The target is a bacterial nucleotidyltransferase domain-containing protein.

Target sequence: MIKQKYQKELNKLSKQIIENYKPEKIILFGSLANGKIGEDSDIDLLVVKNTKKDYWQRVKDISKAIGNISIDVPKDIINITPKELKHRLSIGDYFVKDIINHGKVIYEKH

Starting minibinder: EEEEEEEEEKKEEIEELLELIDKNLEAYVEAGDNLYLRSKAAFKVSEALDQFNEILEQLPPVAEESKEKLKEIFKKYFQ

Folding the sequences together gives this model.
């Protein structure tokens, strides 16, 4: 029951981001990626897009991409460019390493 | 004119970045020994700081006031 609810909400959210923001990759991380889904779990997504826009503009673009759809569970969306991702990994950023090592790629553009 | 509108927009971005930093420093403190939550909060602060510094390079006249606000935010959580 609870897994089905989260999967439905994940599909709704990711569809909006894929169609309207058009990222290169989306990685699911956190409790949903680890299969430890509780009632207080968030949908945690790392959204990777190759763009020259700065962080703030990317936040605004993702918000527009999601629009007014209703997501019945908490969400936490982190955006990054491939260049920023490479840099974070090169300096040993624990959080980014954890996402890459334990996250689940749910979308990757060809 | 166009320069004044762009400057005001960046001032709004600075204030929103300061709020984001404040929120995630609070989350960092609340995470305690939870390495995942602490590192997640630290990542978000780091991203906001990078953007904050980039904007300040573009708006030197506001830099000192904004830096003082940032200092006060960190002081609230770390003495």
């Amino acid at each position: 029951m609870i897994k089905q609810k989260y999967q439905k909400e994940l599909n709704k959210l990711s569809k909006q981001i894929i169609e309207n923001y058009k990222p290169e990759k989306i990685i699911l991380f956190g409790s949903l990626a680890n299969g430890k889904i509780g009632e207080d779990s968030d949908i945690d997504l790392l959204v990777v897009k190759n763009t020259k826009k700065d962080y703030w503009q990317r936040v605004k673009d993702i918000s527009k991409a999601i629009g007014n759809i209703s997501i019945d569970v908490p969400k936490d969306i982190i955006n990054i460019t491939p260049k920023e991702l490479k840099h974070r990994l090169s300096i040993g950023d624990y959080f980014v390493k954890d996402i890459i090592n334990h996250g689940k790629v749910i979308y990757e553009k060809h | 004119e166009e320069e004044e509108e762009e400057e005001e927009e960046k001032k709004e971005e600075i204030e929103e970045l300061l709020e984001l930093i404040d929120k995630n420093l609070e989350a960092y403190v609340e995470a305690g020994d939870n390495l995942y939550l602490r590192s997640k909060a630290a990542f978000k602060v780091s991203e906001a700081l990078d953007q904050f510094n980039e904007i300040l390079e573009q708006l030197p006249p506001v830099a000192e006031e904004s830096k003082e606000k940032l200092k006060e935010i960190f002081k609230k959580y770390f003495q």

All structures and binding changes described here are computational predictions, not experimental observations.

The first candidate, E9D, was predicted to be a wash against the starting design. E9, in the binder's first helix, only grazed the target's K60, and the shorter aspartate made no lasting contact. The binder's E16 and L20 also slipped off the target's W56 and Y55, respectively. The starting design remained the running best.

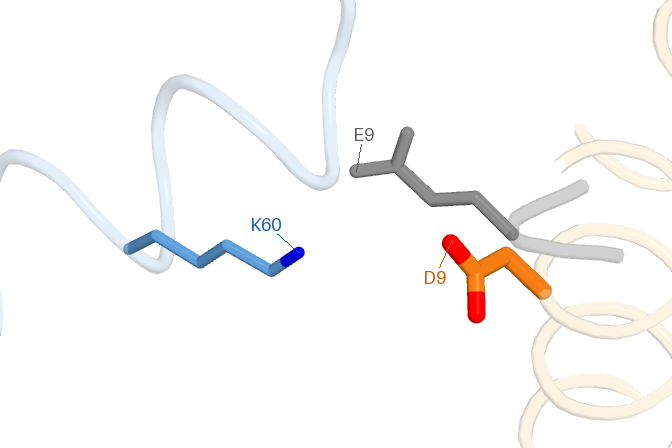
E9D near the target's K60, with the old side chain in gray, the new one in orange and target residues in blue, as in all the close-ups. Dashes in these pictures mark polar contacts in a single prediction; the text follows the consensus of the predictions, so the two can differ.

Next came F43E, which the model judged worse than the running best. F43, in the second helix, had nestled among the target's I78, R88, F95 and V96. With glutamate there, no reliable bound arrangement emerged, probably because a charge is costly to bury against such a greasy patch. F43 stayed.

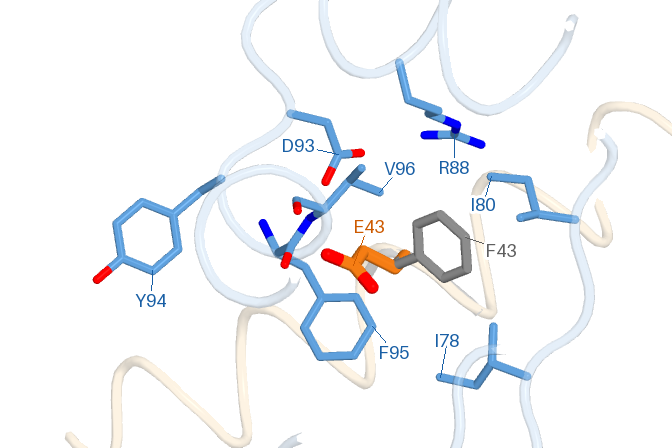
F43E laid onto the earlier design's pose, with the target's I78, I80, R88, F95 and V96.

Relative to the running best, E2L with L35Q was expected to bind about the same. Position 2 had no stable contact either way. In the second helix, Q35 rested against the target's Y94 as leucine had and added a hydrogen bond to it, while the binder's L20 left the target's Y55. Neither mutation was kept.

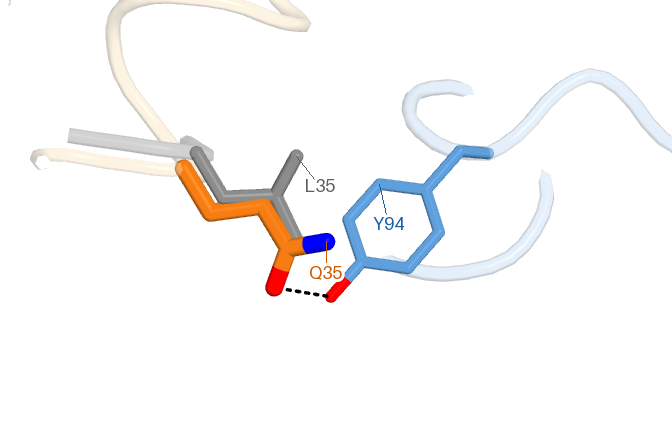
L35Q beside the target's Y94.

K44E yielded a looser binder in the prediction. The second-helix lysine had formed a salt bridge with the target's D76 and leaned on I78. The mutant could not be placed with confidence, plausibly because attraction to D76 had turned into repulsion. K44 stayed.

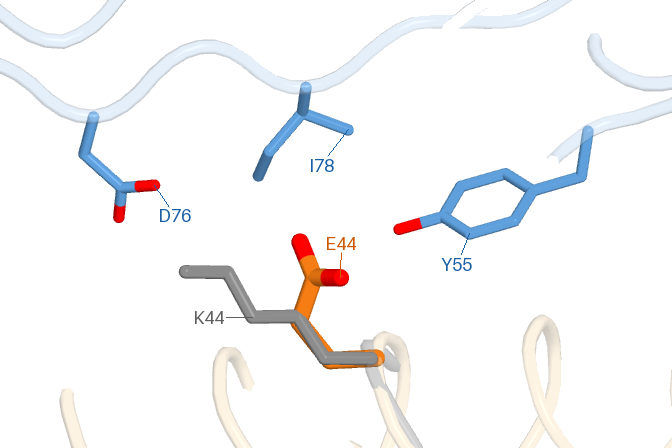
K44E laid onto the earlier design's pose, with the target's Y55, D76 and I78.

For Q51S, the predicted call was enhanced binding. Glutamine, in the second helix, had touched the target's D54 and hydrogen-bonded to the backbone of Y55. Serine bonded to the backbone of both Y55 and W56, suggesting that a short polar side chain fits this spot more snugly.

The surroundings shifted too: the binder's L20 moved from the target's Y55 to W56, its D50 lost a salt bridge to the target's R88, and its E54 came near the like-charged target D54. This candidate became the running best.

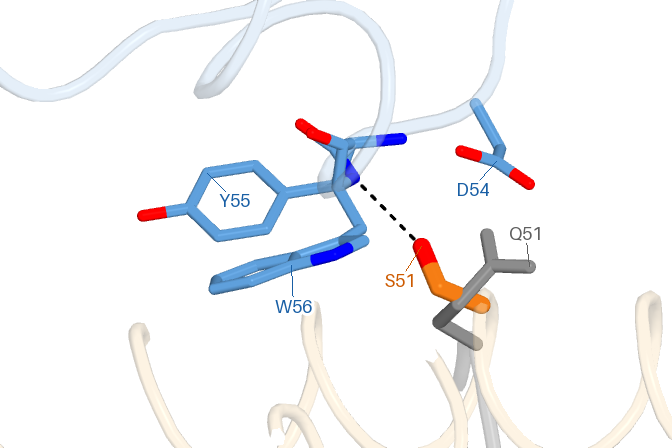
Q51S with the target's D54, Y55 and W56.

Computed affinity improved after E13D. In the first helix, glutamate already lay against the target's W56 and formed a salt bridge with K60. Aspartate preserved that and added a hydrogen bond to W56, perhaps because the shorter side chain held its carboxylate in a better place. The mutation was carried forward.

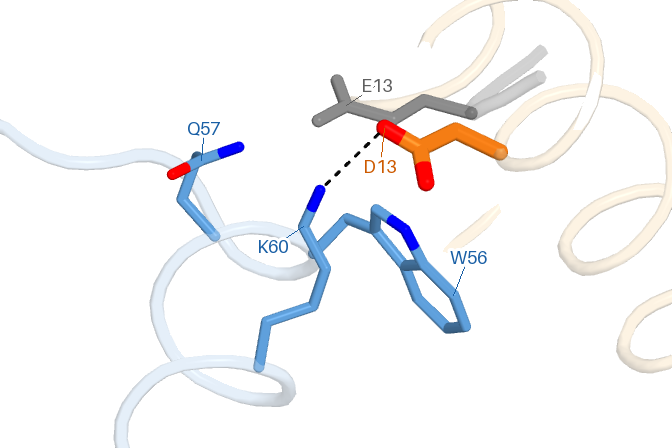
E13D with the target's W56, Q57 and K60.

The predicted outcome for E47M was a gain over the running best. The second-helix glutamate had touched the target's Y55 and made salt bridges with R58 and R88, but it also sat close to the negatively charged E84. Methionine kept only the Y55 contact.

Removing the repulsion and setting a nonpolar side chain against the ring may have outweighed the lost bridges. Hydrogen bonds also showed up from the binder's E16 to the target's W56 and, once again, from its S51 to the target's Y55 backbone. M47 joined the running best.

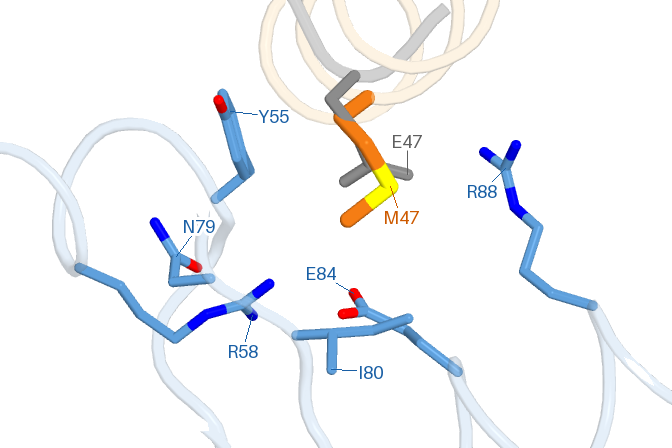
E47M with the target's Y55, R58, E84 and R88.

Y36F with M47W, both in the second helix, came out worse in the model. F36 retained tyrosine's contacts with the target's F29 and F95 and reached D98, while W47 spread from the target's Y55 to E84 and R88. Elsewhere, the binder's K40 gained contact with the target's I78, but E16 lost its hydrogen bond to the target's W56, L20 left that ring, and S39 left the target's Y94.

The bulky tryptophan may have nudged the binder out of position, though the two mutations' effects could not be separated. Both were dropped.

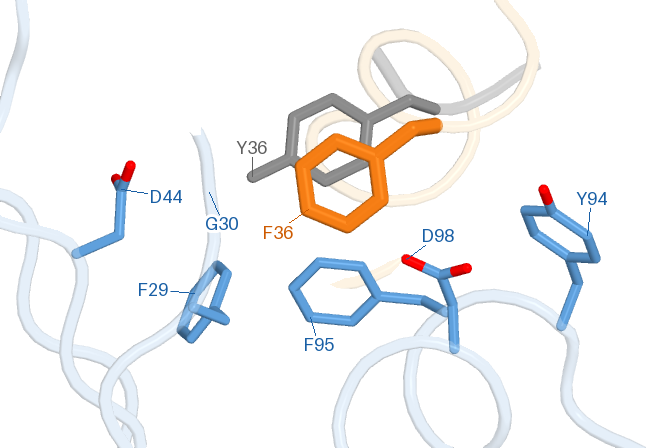
Y36F with the target's F29, F95 and D98.

L35K was predicted to bind about as well as the running best. Lysine lay along the target's Y94 as leucine had, its hydrocarbon stem presumably doing the same job. L35 stayed.

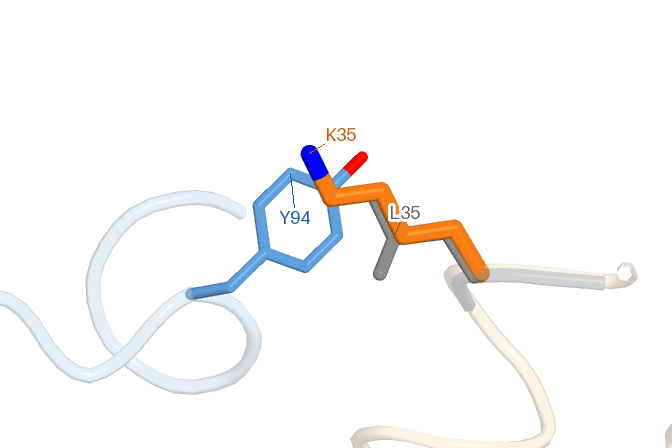
L35K beside the target's Y94.

Together, L20D and K40R yielded a binder predicted to be tighter. In the first helix, D20 still touched the target's W56. In the second, R40 preserved lysine's salt bridges with the target's D44 and D76 and its contact with F95. The binder's Y36 traded the target's F29 for D98, and D13 lost its hydrogen bond to the target's W56.

Arginine's broad charged group may suit the neighboring aspartates, but the contacts did not explain the gain, and neither mutation was tried alone. Both entered the running best.

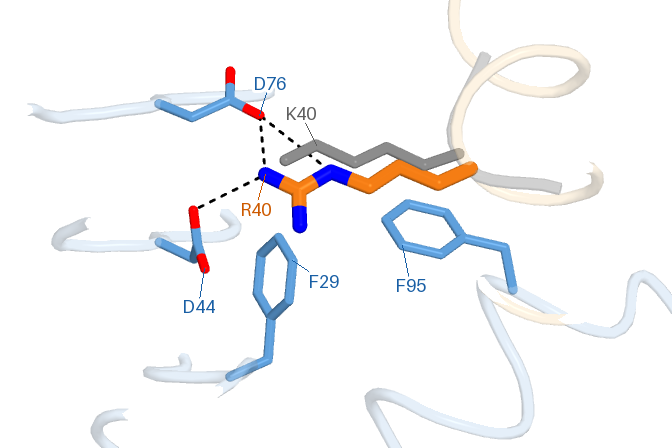
K40R with the target's F29, D44, D76 and F95.

The modelled verdict on E72N was no real change. Neither side chain at this third-helix position held on to the target, and the mutation was set aside.

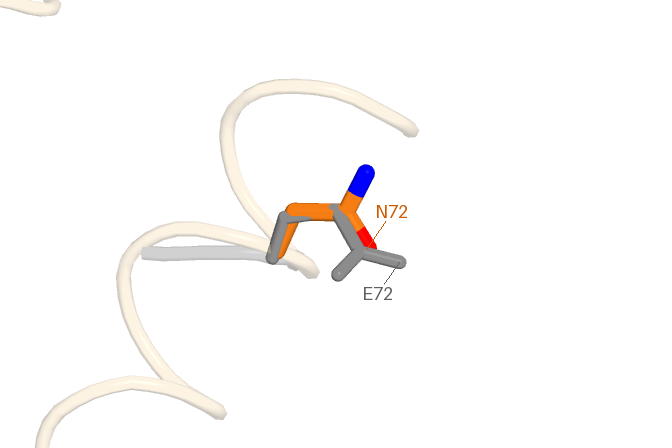
E72N, with no target residue close enough to draw.

Predicted affinity was essentially unchanged after S46A. Serine, in the second helix, had hydrogen-bonded to the target's R88, which alanine merely brushed. The binder's F43 also lost touch with that arginine, while M47 picked up the target's E84. The hydrogen bond seemed dispensable, but S46 stayed.

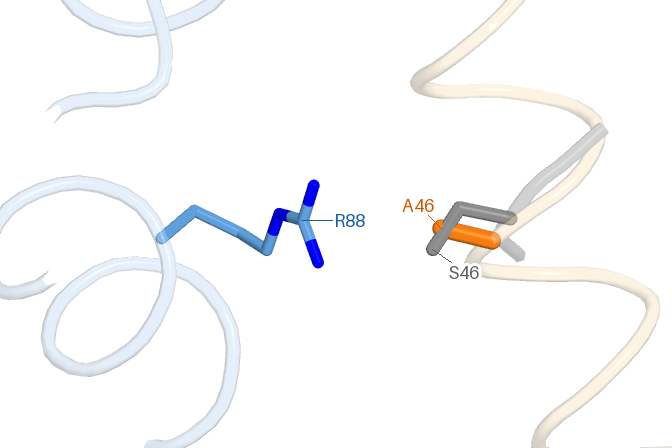
S46A beside the target's R88.

I55K was a wash in the calculation. The second-helix isoleucine had hardly reached the target's D54, whereas lysine formed a salt bridge with it and met W56. Exposed salt bridges often only repay the cost of shedding water, which may be why these contacts earned nothing. The mutation was not kept.

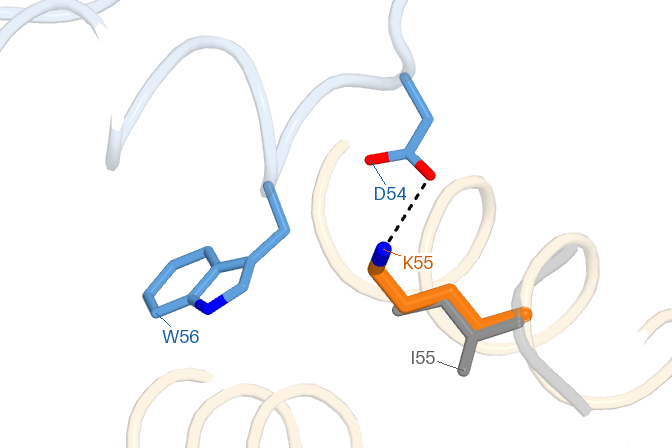
I55K with the target's D54 and W56.

L35K, retried on the newer running best, again scored as a predicted tie. Lysine maintained the contact with the target's Y94, and the binder's S39 gained a hydrogen bond to the target's F95 backbone. Leucine was retained.

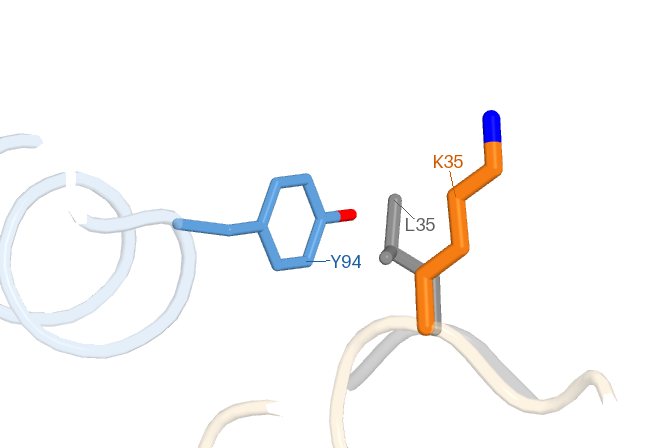
L35K on the newer design, beside the target's Y94.

Relative to the running best, Q58V was expected to bind much the same. This second-helix position made no persistent target contact as either residue, and it remained glutamine.

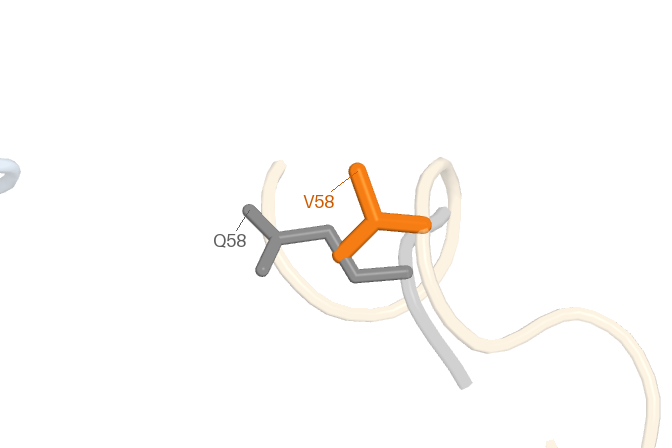
Q58V, with no target residue near enough to show.

E7K yielded an equivalent binder in the model. The charge reversal fell at a first-helix position that did not engage the target before or after, and it was not adopted.

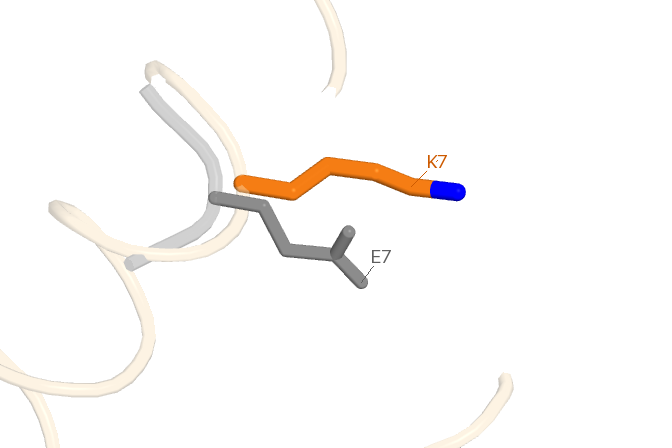
E7K, with no target residue within drawing range.

For D13N, the predicted call was no effect on binding. Asparagine stayed against the target's W56 and replaced the salt bridge to K60 with a hydrogen bond. A short polar side chain therefore seemed to matter more here than the charge. D13 stayed.

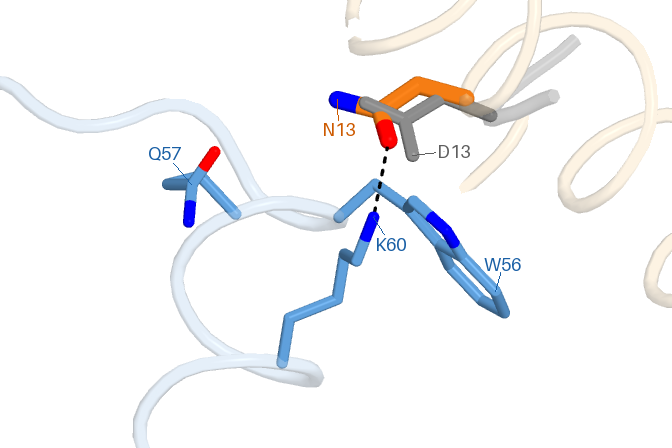
D13N with the target's W56, Q57 and K60.

The best design overall carried E13D, L20D, K40R, E47M and Q51S. It was predicted to bind far better than the start, with a confidently modelled interface.

Final minibinder: EEEEEEEEEKKEDIEELLEDIDKNLEAYVEAGDNLYLRSRAAFKVSMALDSFNEILEQLPPVAEESKEKLKEIFKKYFQ

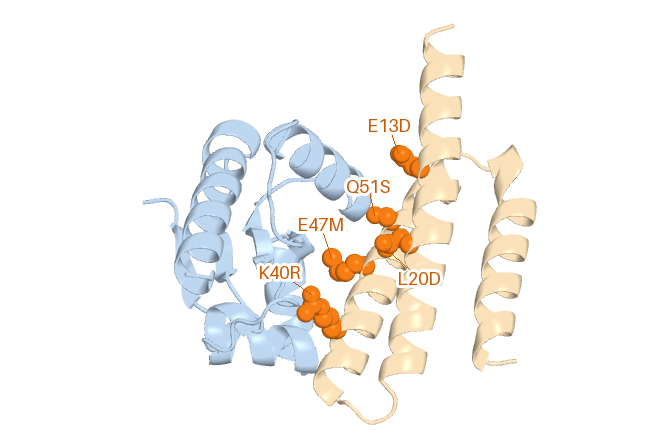
The final complex, with the target in pale blue, the binder in pale orange and the side chains that differ from the start as orange spheres.

The predictions favor a binder whose second helix sets a large hydrophobic side chain, F43, against the target's I78, I80, F95 and V96 and alongside R88. Next to it, they favor positive charges at binder positions 40 and 44, facing the target's acidic D44 and D76. Glutamate at 43 or 44 is the clearest thing to avoid.

Around the target's Y55 and W56, the model prefers methionine over glutamate at binder position 47, a small hydrogen-bonding serine at 51, and a short polar residue at 13 that also reaches the target's K60. The binder's E16, L17 and D20 complete the contact with that tryptophan. The pairing of F36 and W47 is disfavored.

Binder position 35 accepts leucine, glutamine or lysine against the target's Y94. Extra polar contacts at 35 or 55 bring no predicted benefit, and neither do the changes tried away from the interface.